User: What surface does this minibinder cover on its target, a TNase-like domain-containing protein from Clostridium chromiireducens?

Target: MYEDNNARSAVITNIVDGDTFEADVKLGYGVTVNLRFRIFGINTPEVFGPEKENGIISKEFVVEKFLNRTVTIVNKGLDSFRRNLADVYFDSNGVQASLGELLCTQGLAEHKSYK

Starting binder: DDDDDEDDTEEGRERREKRNKRRLRAALKAAKHLYNQAKRKLNEEGTDSLRKIVEKIERLMRSLKKVKPSGKGARKQLRKFYKELARIMSEFVQ

Expert: It covers a mostly helical surface, where target Ile56, Ile57, Phe61, Leu102 and Leu108 lie among charged Lys52, Glu53, Glu60, Glu64 and Lys65. Binder helices 1 and 3 rest there, and the binder's tail reaches target Ser92 and Asn93. All structures and outcomes here are computed predictions, unconfirmed by experiment.

User: What does the first step, L24K with R75K, do to the binder?

Expert: The pair ranks better and becomes the baseline, the design that further mutations build on. Neither position 24 in helix 1 nor 75 in helix 3 steadily touches the target, before or after. Binder Arg23 no longer sits near the like-charged target Lys52, which may help, but neither mutation can be credited alone.

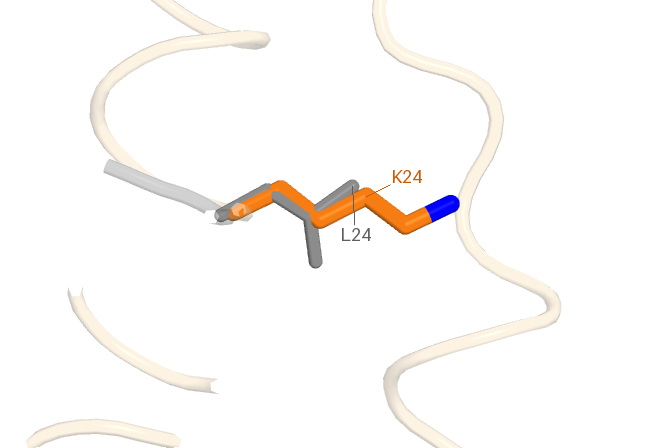
L24K, with no target residue near enough to draw; close-ups show old side chains in gray, new ones in orange and target residues in blue. Each close-up shows one of several predicted models, with close polar atoms joined by dashes; some don't hold up in repeat predictions, and the text doesn't count them.

User: What about A86G in helix 3?

Expert: It ranks far worse, so the baseline stays. Binder Ala86 rests against target Glu60, whereas the glycine variant cannot be placed reliably. Losing the methyl group probably removes a close fit and loosens the helix.

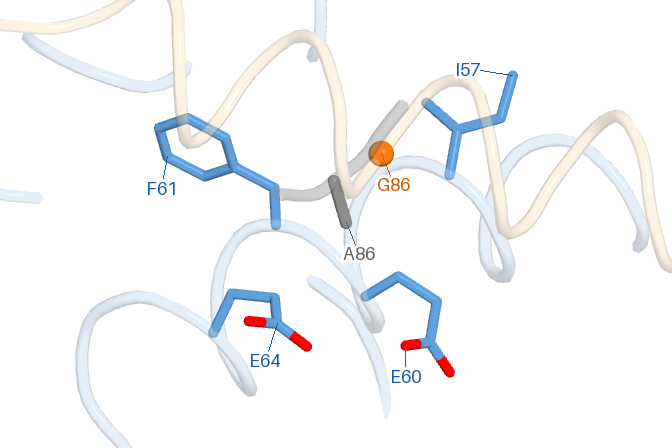
A86G beside target Ile57, Glu60, Phe61 and Glu64.

User: And R23Q with K83E?

Expert: Computed binding goes down sharply, and both are dropped. Binder Arg23 lies against target Glu53, and binder Lys83 grazes target Glu60; the variant has no dependable placement. Removing two positive charges and adding a negative one plausibly suits these glutamates poorly.

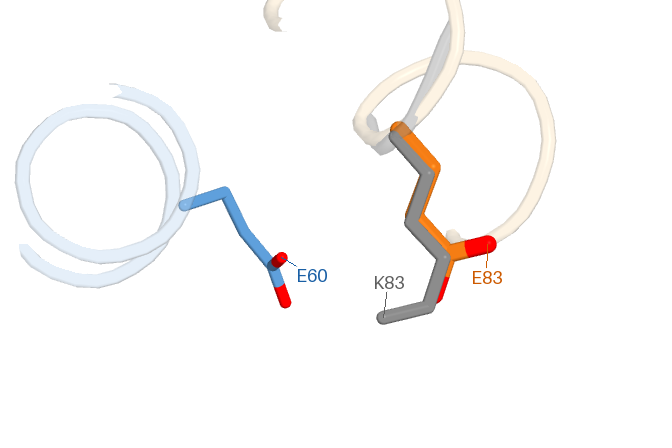
K83E near target Glu60, overlaid on the baseline pose.

User: How does R22L with A86N fare?

Expert: This pair is predicted to bind far more weakly and is discarded. Binder Arg22 and Ala86 touch target Glu53 and Glu60 respectively, but the mutated complex is too uncertain to read. Asparagine may crowd a site sized for alanine, though the lost arginine could also matter.

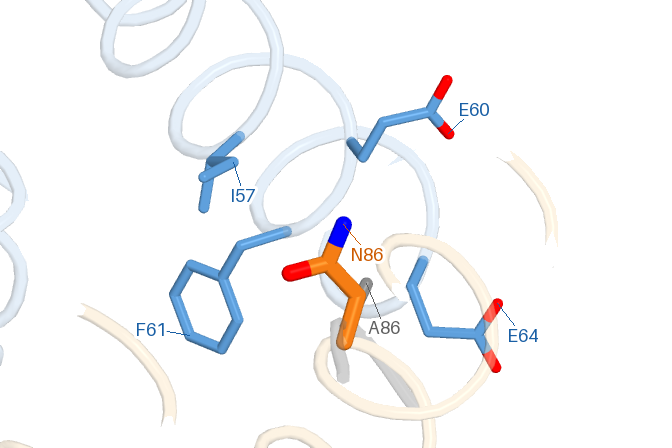
A86N overlaid on the baseline pose, with target Ile57, Glu60, Phe61 and Glu64.

User: What does Y82F do in helix 3?

Expert: It ranks worse, so tyrosine stays. Either ring lies against target Ile56 and Ile57, and binder Met89 gains a contact with the latter. The contacts don't explain the decline, although a polar tip may be useful beside the nearby glutamates.

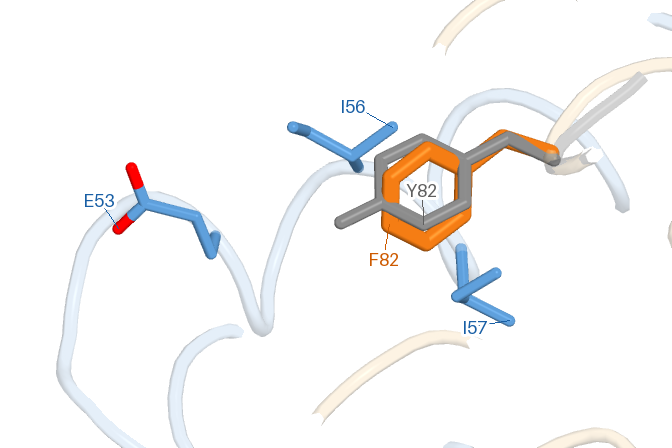
Y82F with target Glu53, Ile56 and Ile57.

User: And H33R in helix 1?

Expert: Computed binding goes up, and Arg33 joins the baseline. Histidine leans on target Gln106, while arginine reaches target Gly107 in the adjoining loop. Binder Arg23 and Arg79 also gain salt bridges to target Glu53, though Arg79 nears target Lys52 too. Part of the benefit may therefore be indirect.

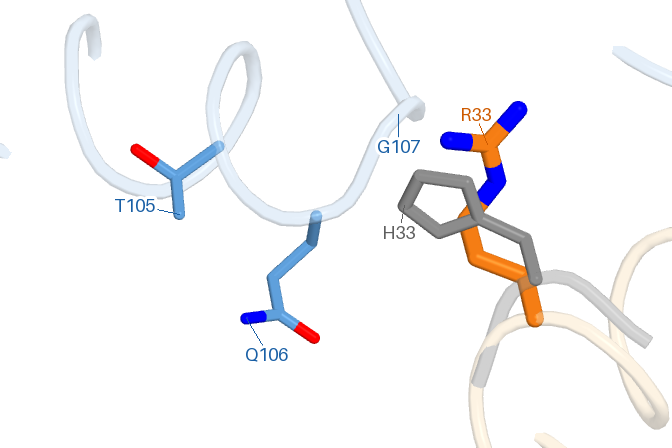
H33R with target Thr105, Gln106 and Gly107.

User: What happens with R23Q and Q37R, both in helix 1?

Expert: Together they rank far worse and are set aside. Binder Gln37 only brushes target Thr105 and Gln106, whereas arginine hydrogen-bonds to both. However, binder Gln23 touches target Glu53 without the salt bridge, binder Tyr82 loses its hydrogen bond to that glutamate, and binder Ala30 leaves target Ile57. These losses may outweigh the new bonds.

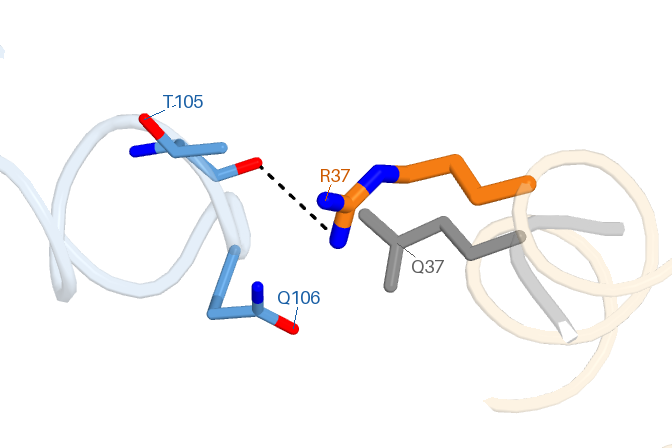
Q37R with target Thr105 and Gln106.

User: What about Q37N alone?

Expert: The variant is predicted to bind more weakly, so glutamine remains. Both amides just skim target Thr105 and Gln106. The cost may arise farther away, where binder Arg23, Arg79 and Tyr82 lose their polar links to target Glu53.

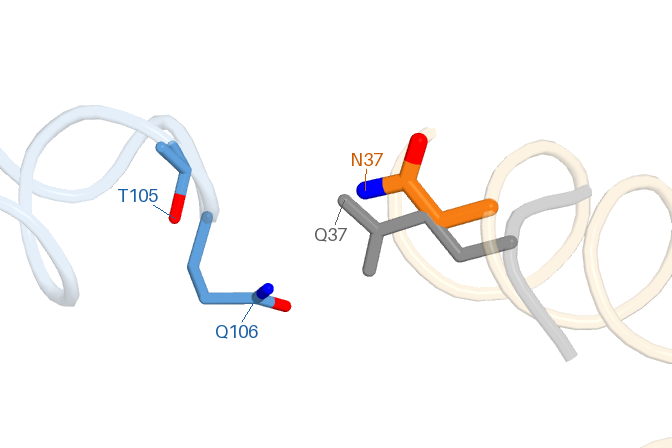
Q37N with target Thr105 and Gln106.

User: How about R79D in helix 3?

Expert: Computed binding goes down, and the baseline holds. Binder Arg79 pairs with target Glu53 near target Lys52, while aspartate makes no lasting contact. Binder Arg22 gains a salt bridge to that glutamate, but binder Arg23 and Tyr82 lose their bonds to it. An acid probably fits poorly so near another acid.

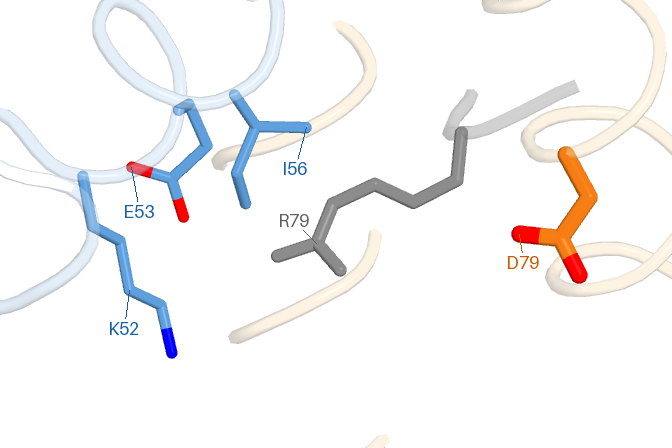
R79D with target Lys52, Glu53 and Ile56.

User: What does R33G do?

Expert: It ranks worse and is not kept. Binder Arg33 lies against target Gly107, but glycine has no side chain to reach it and may also destabilize helix 1.

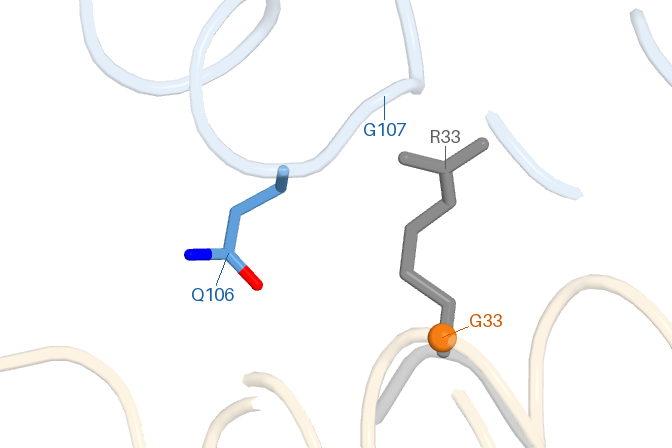
R33G with target Gln106 and Gly107.

User: And R33E?

Expert: Glutamate ranks far worse, leaving arginine in place. The contact with target Gly107 disappears, as do the bonds from binder Arg79 and Tyr82 to target Glu53. Backbone carbonyls at the end of a helix generally favor positive charge, which may explain why an acid fares even worse than glycine here.

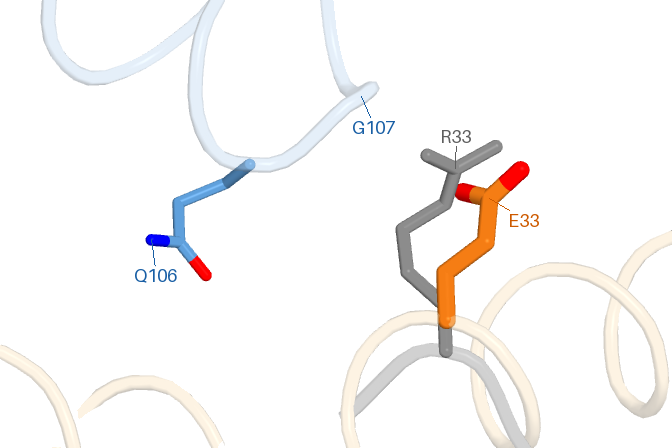
R33E with target Gln106 and Gly107.

User: What about R19H in helix 1?

Expert: It is predicted to bind more tightly and enters the baseline. Neither side chain has a persistent target contact, so the contacts leave this gain unexplained.

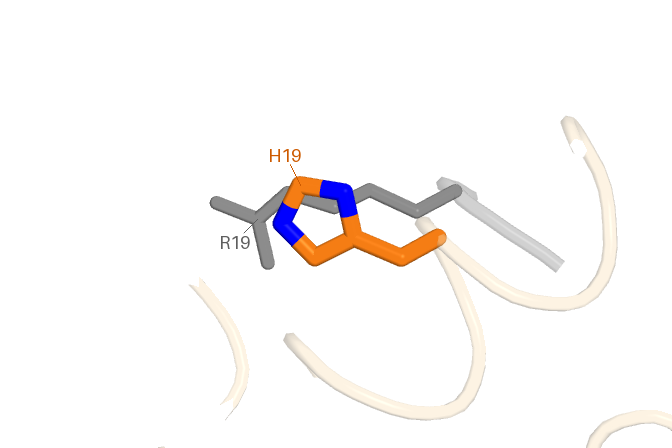
R19H, with no target residue near enough to draw.

User: How does A27I with V93Y fare?

Expert: Computed binding goes down steeply, and neither is kept. Binder position 27 grazes target Ile57 either way. In the binder's tail, Val93 nestles against target Lys65, Leu102 and Gln106, with a backbone hydrogen bond to the lysine. Tyrosine touches target Phe61 and bonds to Gln106 but gives up Lys65. Binder Arg23 and Gln37 also lose bonds to target Glu53 and Thr105. The ring may be too bulky, though this step doesn't isolate it.

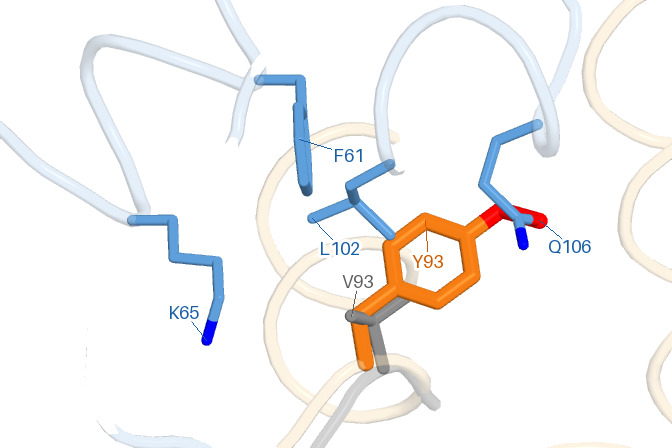
V93Y with target Phe61, Lys65, Leu102 and Gln106.

User: And Q37Y?

Expert: It ranks far worse and is dropped. In this baseline, binder Gln37 hydrogen-bonds to the backbone of target Thr105; with tyrosine, no trustworthy arrangement emerges. A rigid ring probably cannot stand in for the flexible amide.

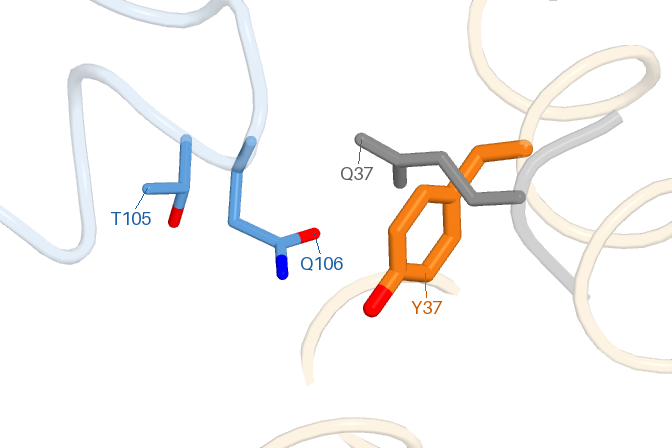
Q37Y with target Thr105 and Gln106.

User: What does Y82R do?

Expert: The design ranks better, and Arg82 is carried forward. Tyrosine hydrogen-bonds to target Glu53 and covers target Ile56 and Ile57. Arginine keeps both isoleucine contacts and forms a salt bridge with target Glu60, so its hydrocarbon stem and charged tip seem to suit this mixed patch. Binder Arg33 gains a bond to the backbone of target Gly107, and binder Ser90 meets target Glu64, while binder Arg79 loses its contacts.

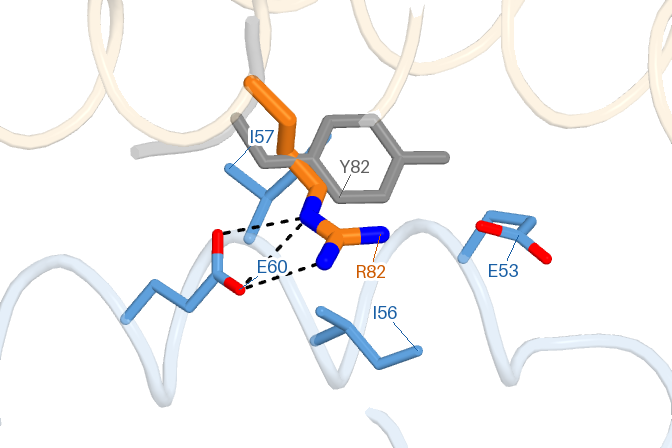
Y82R with target Glu53, Ile56, Ile57 and Glu60.

User: How about S90N in helix 3?

Expert: It is predicted to bind much more weakly, so serine stays. Both residues touch target Glu64 and Lys65, but the backbone hydrogen bonds linking binder positions 90 and 93 to that lysine vanish, along with binder Arg23's salt bridge. The larger side chain may push the helix end out of position.

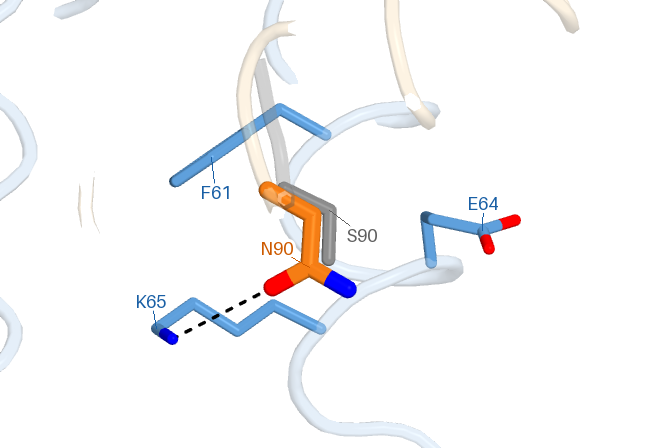
S90N with target Phe61, Glu64 and Lys65.

User: And Q94L, at the binder's C terminus?

Expert: Computed binding goes far down, and the mutation is discarded. Glutamine hydrogen-bonds to target Asn93, whereas leucine merely rests on target Ser92. Binder Arg33 and Gln37 also lose contacts with target Gln106. The amide appears to help anchor the tail.

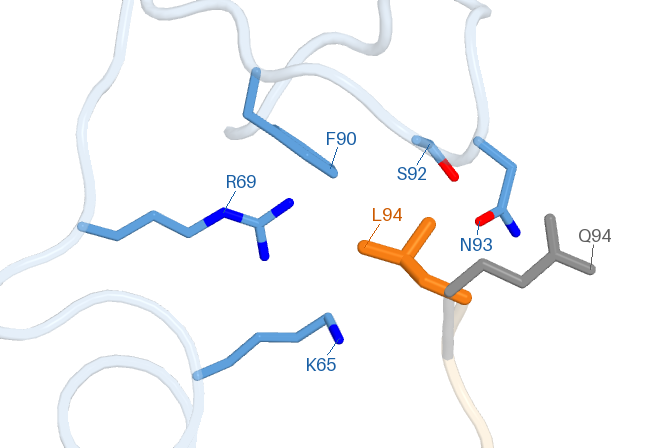
Q94L with target Lys65, Arg69, Phe90, Ser92 and Asn93.

User: What about R87K in helix 3?

Expert: It ranks about the same, and the baseline is unchanged. Both long, positive side chains lie against target Glu64, apparently doing the same job.

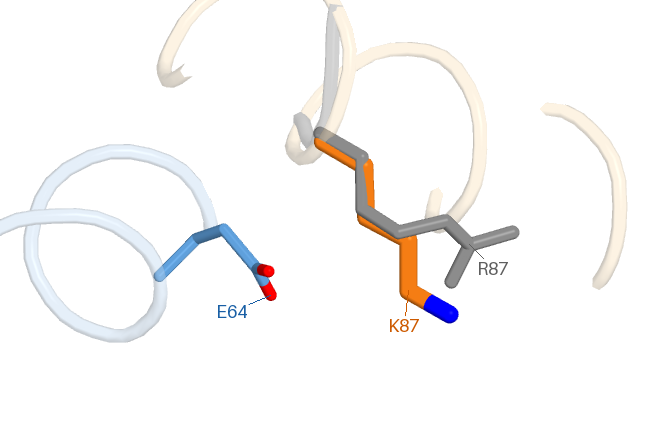
R87K with target Glu64.

User: And A27V in helix 1?

Expert: Computed binding hardly moves, so alanine remains. Either residue only skims target Ile57, suggesting that the extra bulk fits but adds little.

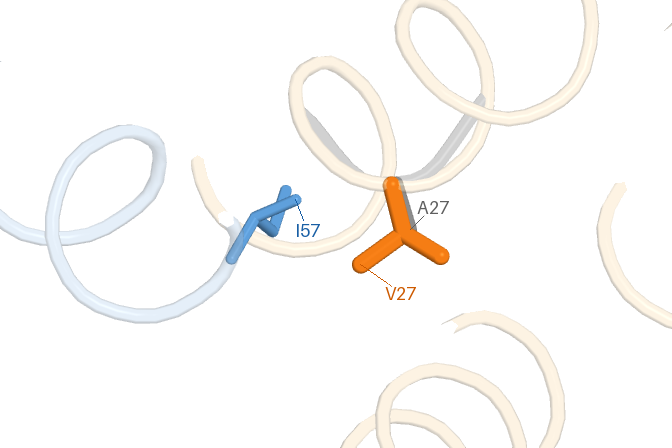
A27V with target Ile57.

User: Which design is best overall?

Expert: The one carrying R19H, L24K, H33R, R75K and Y82R ranks far better than the start, and its interface is predicted with confidence.

Final binder: DDDDDEDDTEEGRERREKHNKRRKRAALKAAKRLYNQAKRKLNEEGTDSLRKIVEKIERLMRSLKKVKPSGKGAKKQLRKFRKELARIMSEFVQ

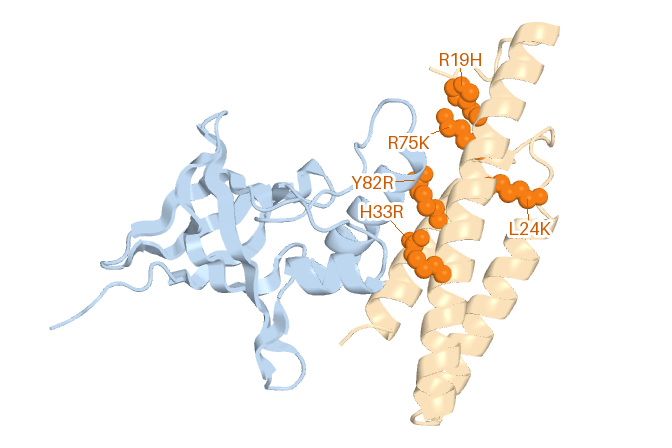
The final complex, with the target pale blue, the binder pale orange and the changed side chains as orange spheres.

User: What does this target want from a binder?

Expert: The predictions favor long, positive side chains facing its glutamates: binder Arg23 at target Glu53, binder Arg82 and Lys83 at target Glu60, and arginine or lysine at binder position 87 by target Glu64. They also favor binder Arg33 and Gln37, which donate hydrogen bonds to the target backbone from Thr105 to Gly107.

Nonpolar contact comes from binder Ala30, Met89, Val93 and the stem of Arg82, which cover the target's isoleucines, leucines and Phe61. Small residues do best at binder positions 86 and 90, namely alanine and serine, and glutamine is preferred to leucine at 94.

On the binder, the predictions argue against acids at 33 or 79, glycine at 33 or 86, phenylalanine at 82, a shorter or aromatic residue at 37, and added bulk that disturbs the backbone hydrogen bonds with target Lys65.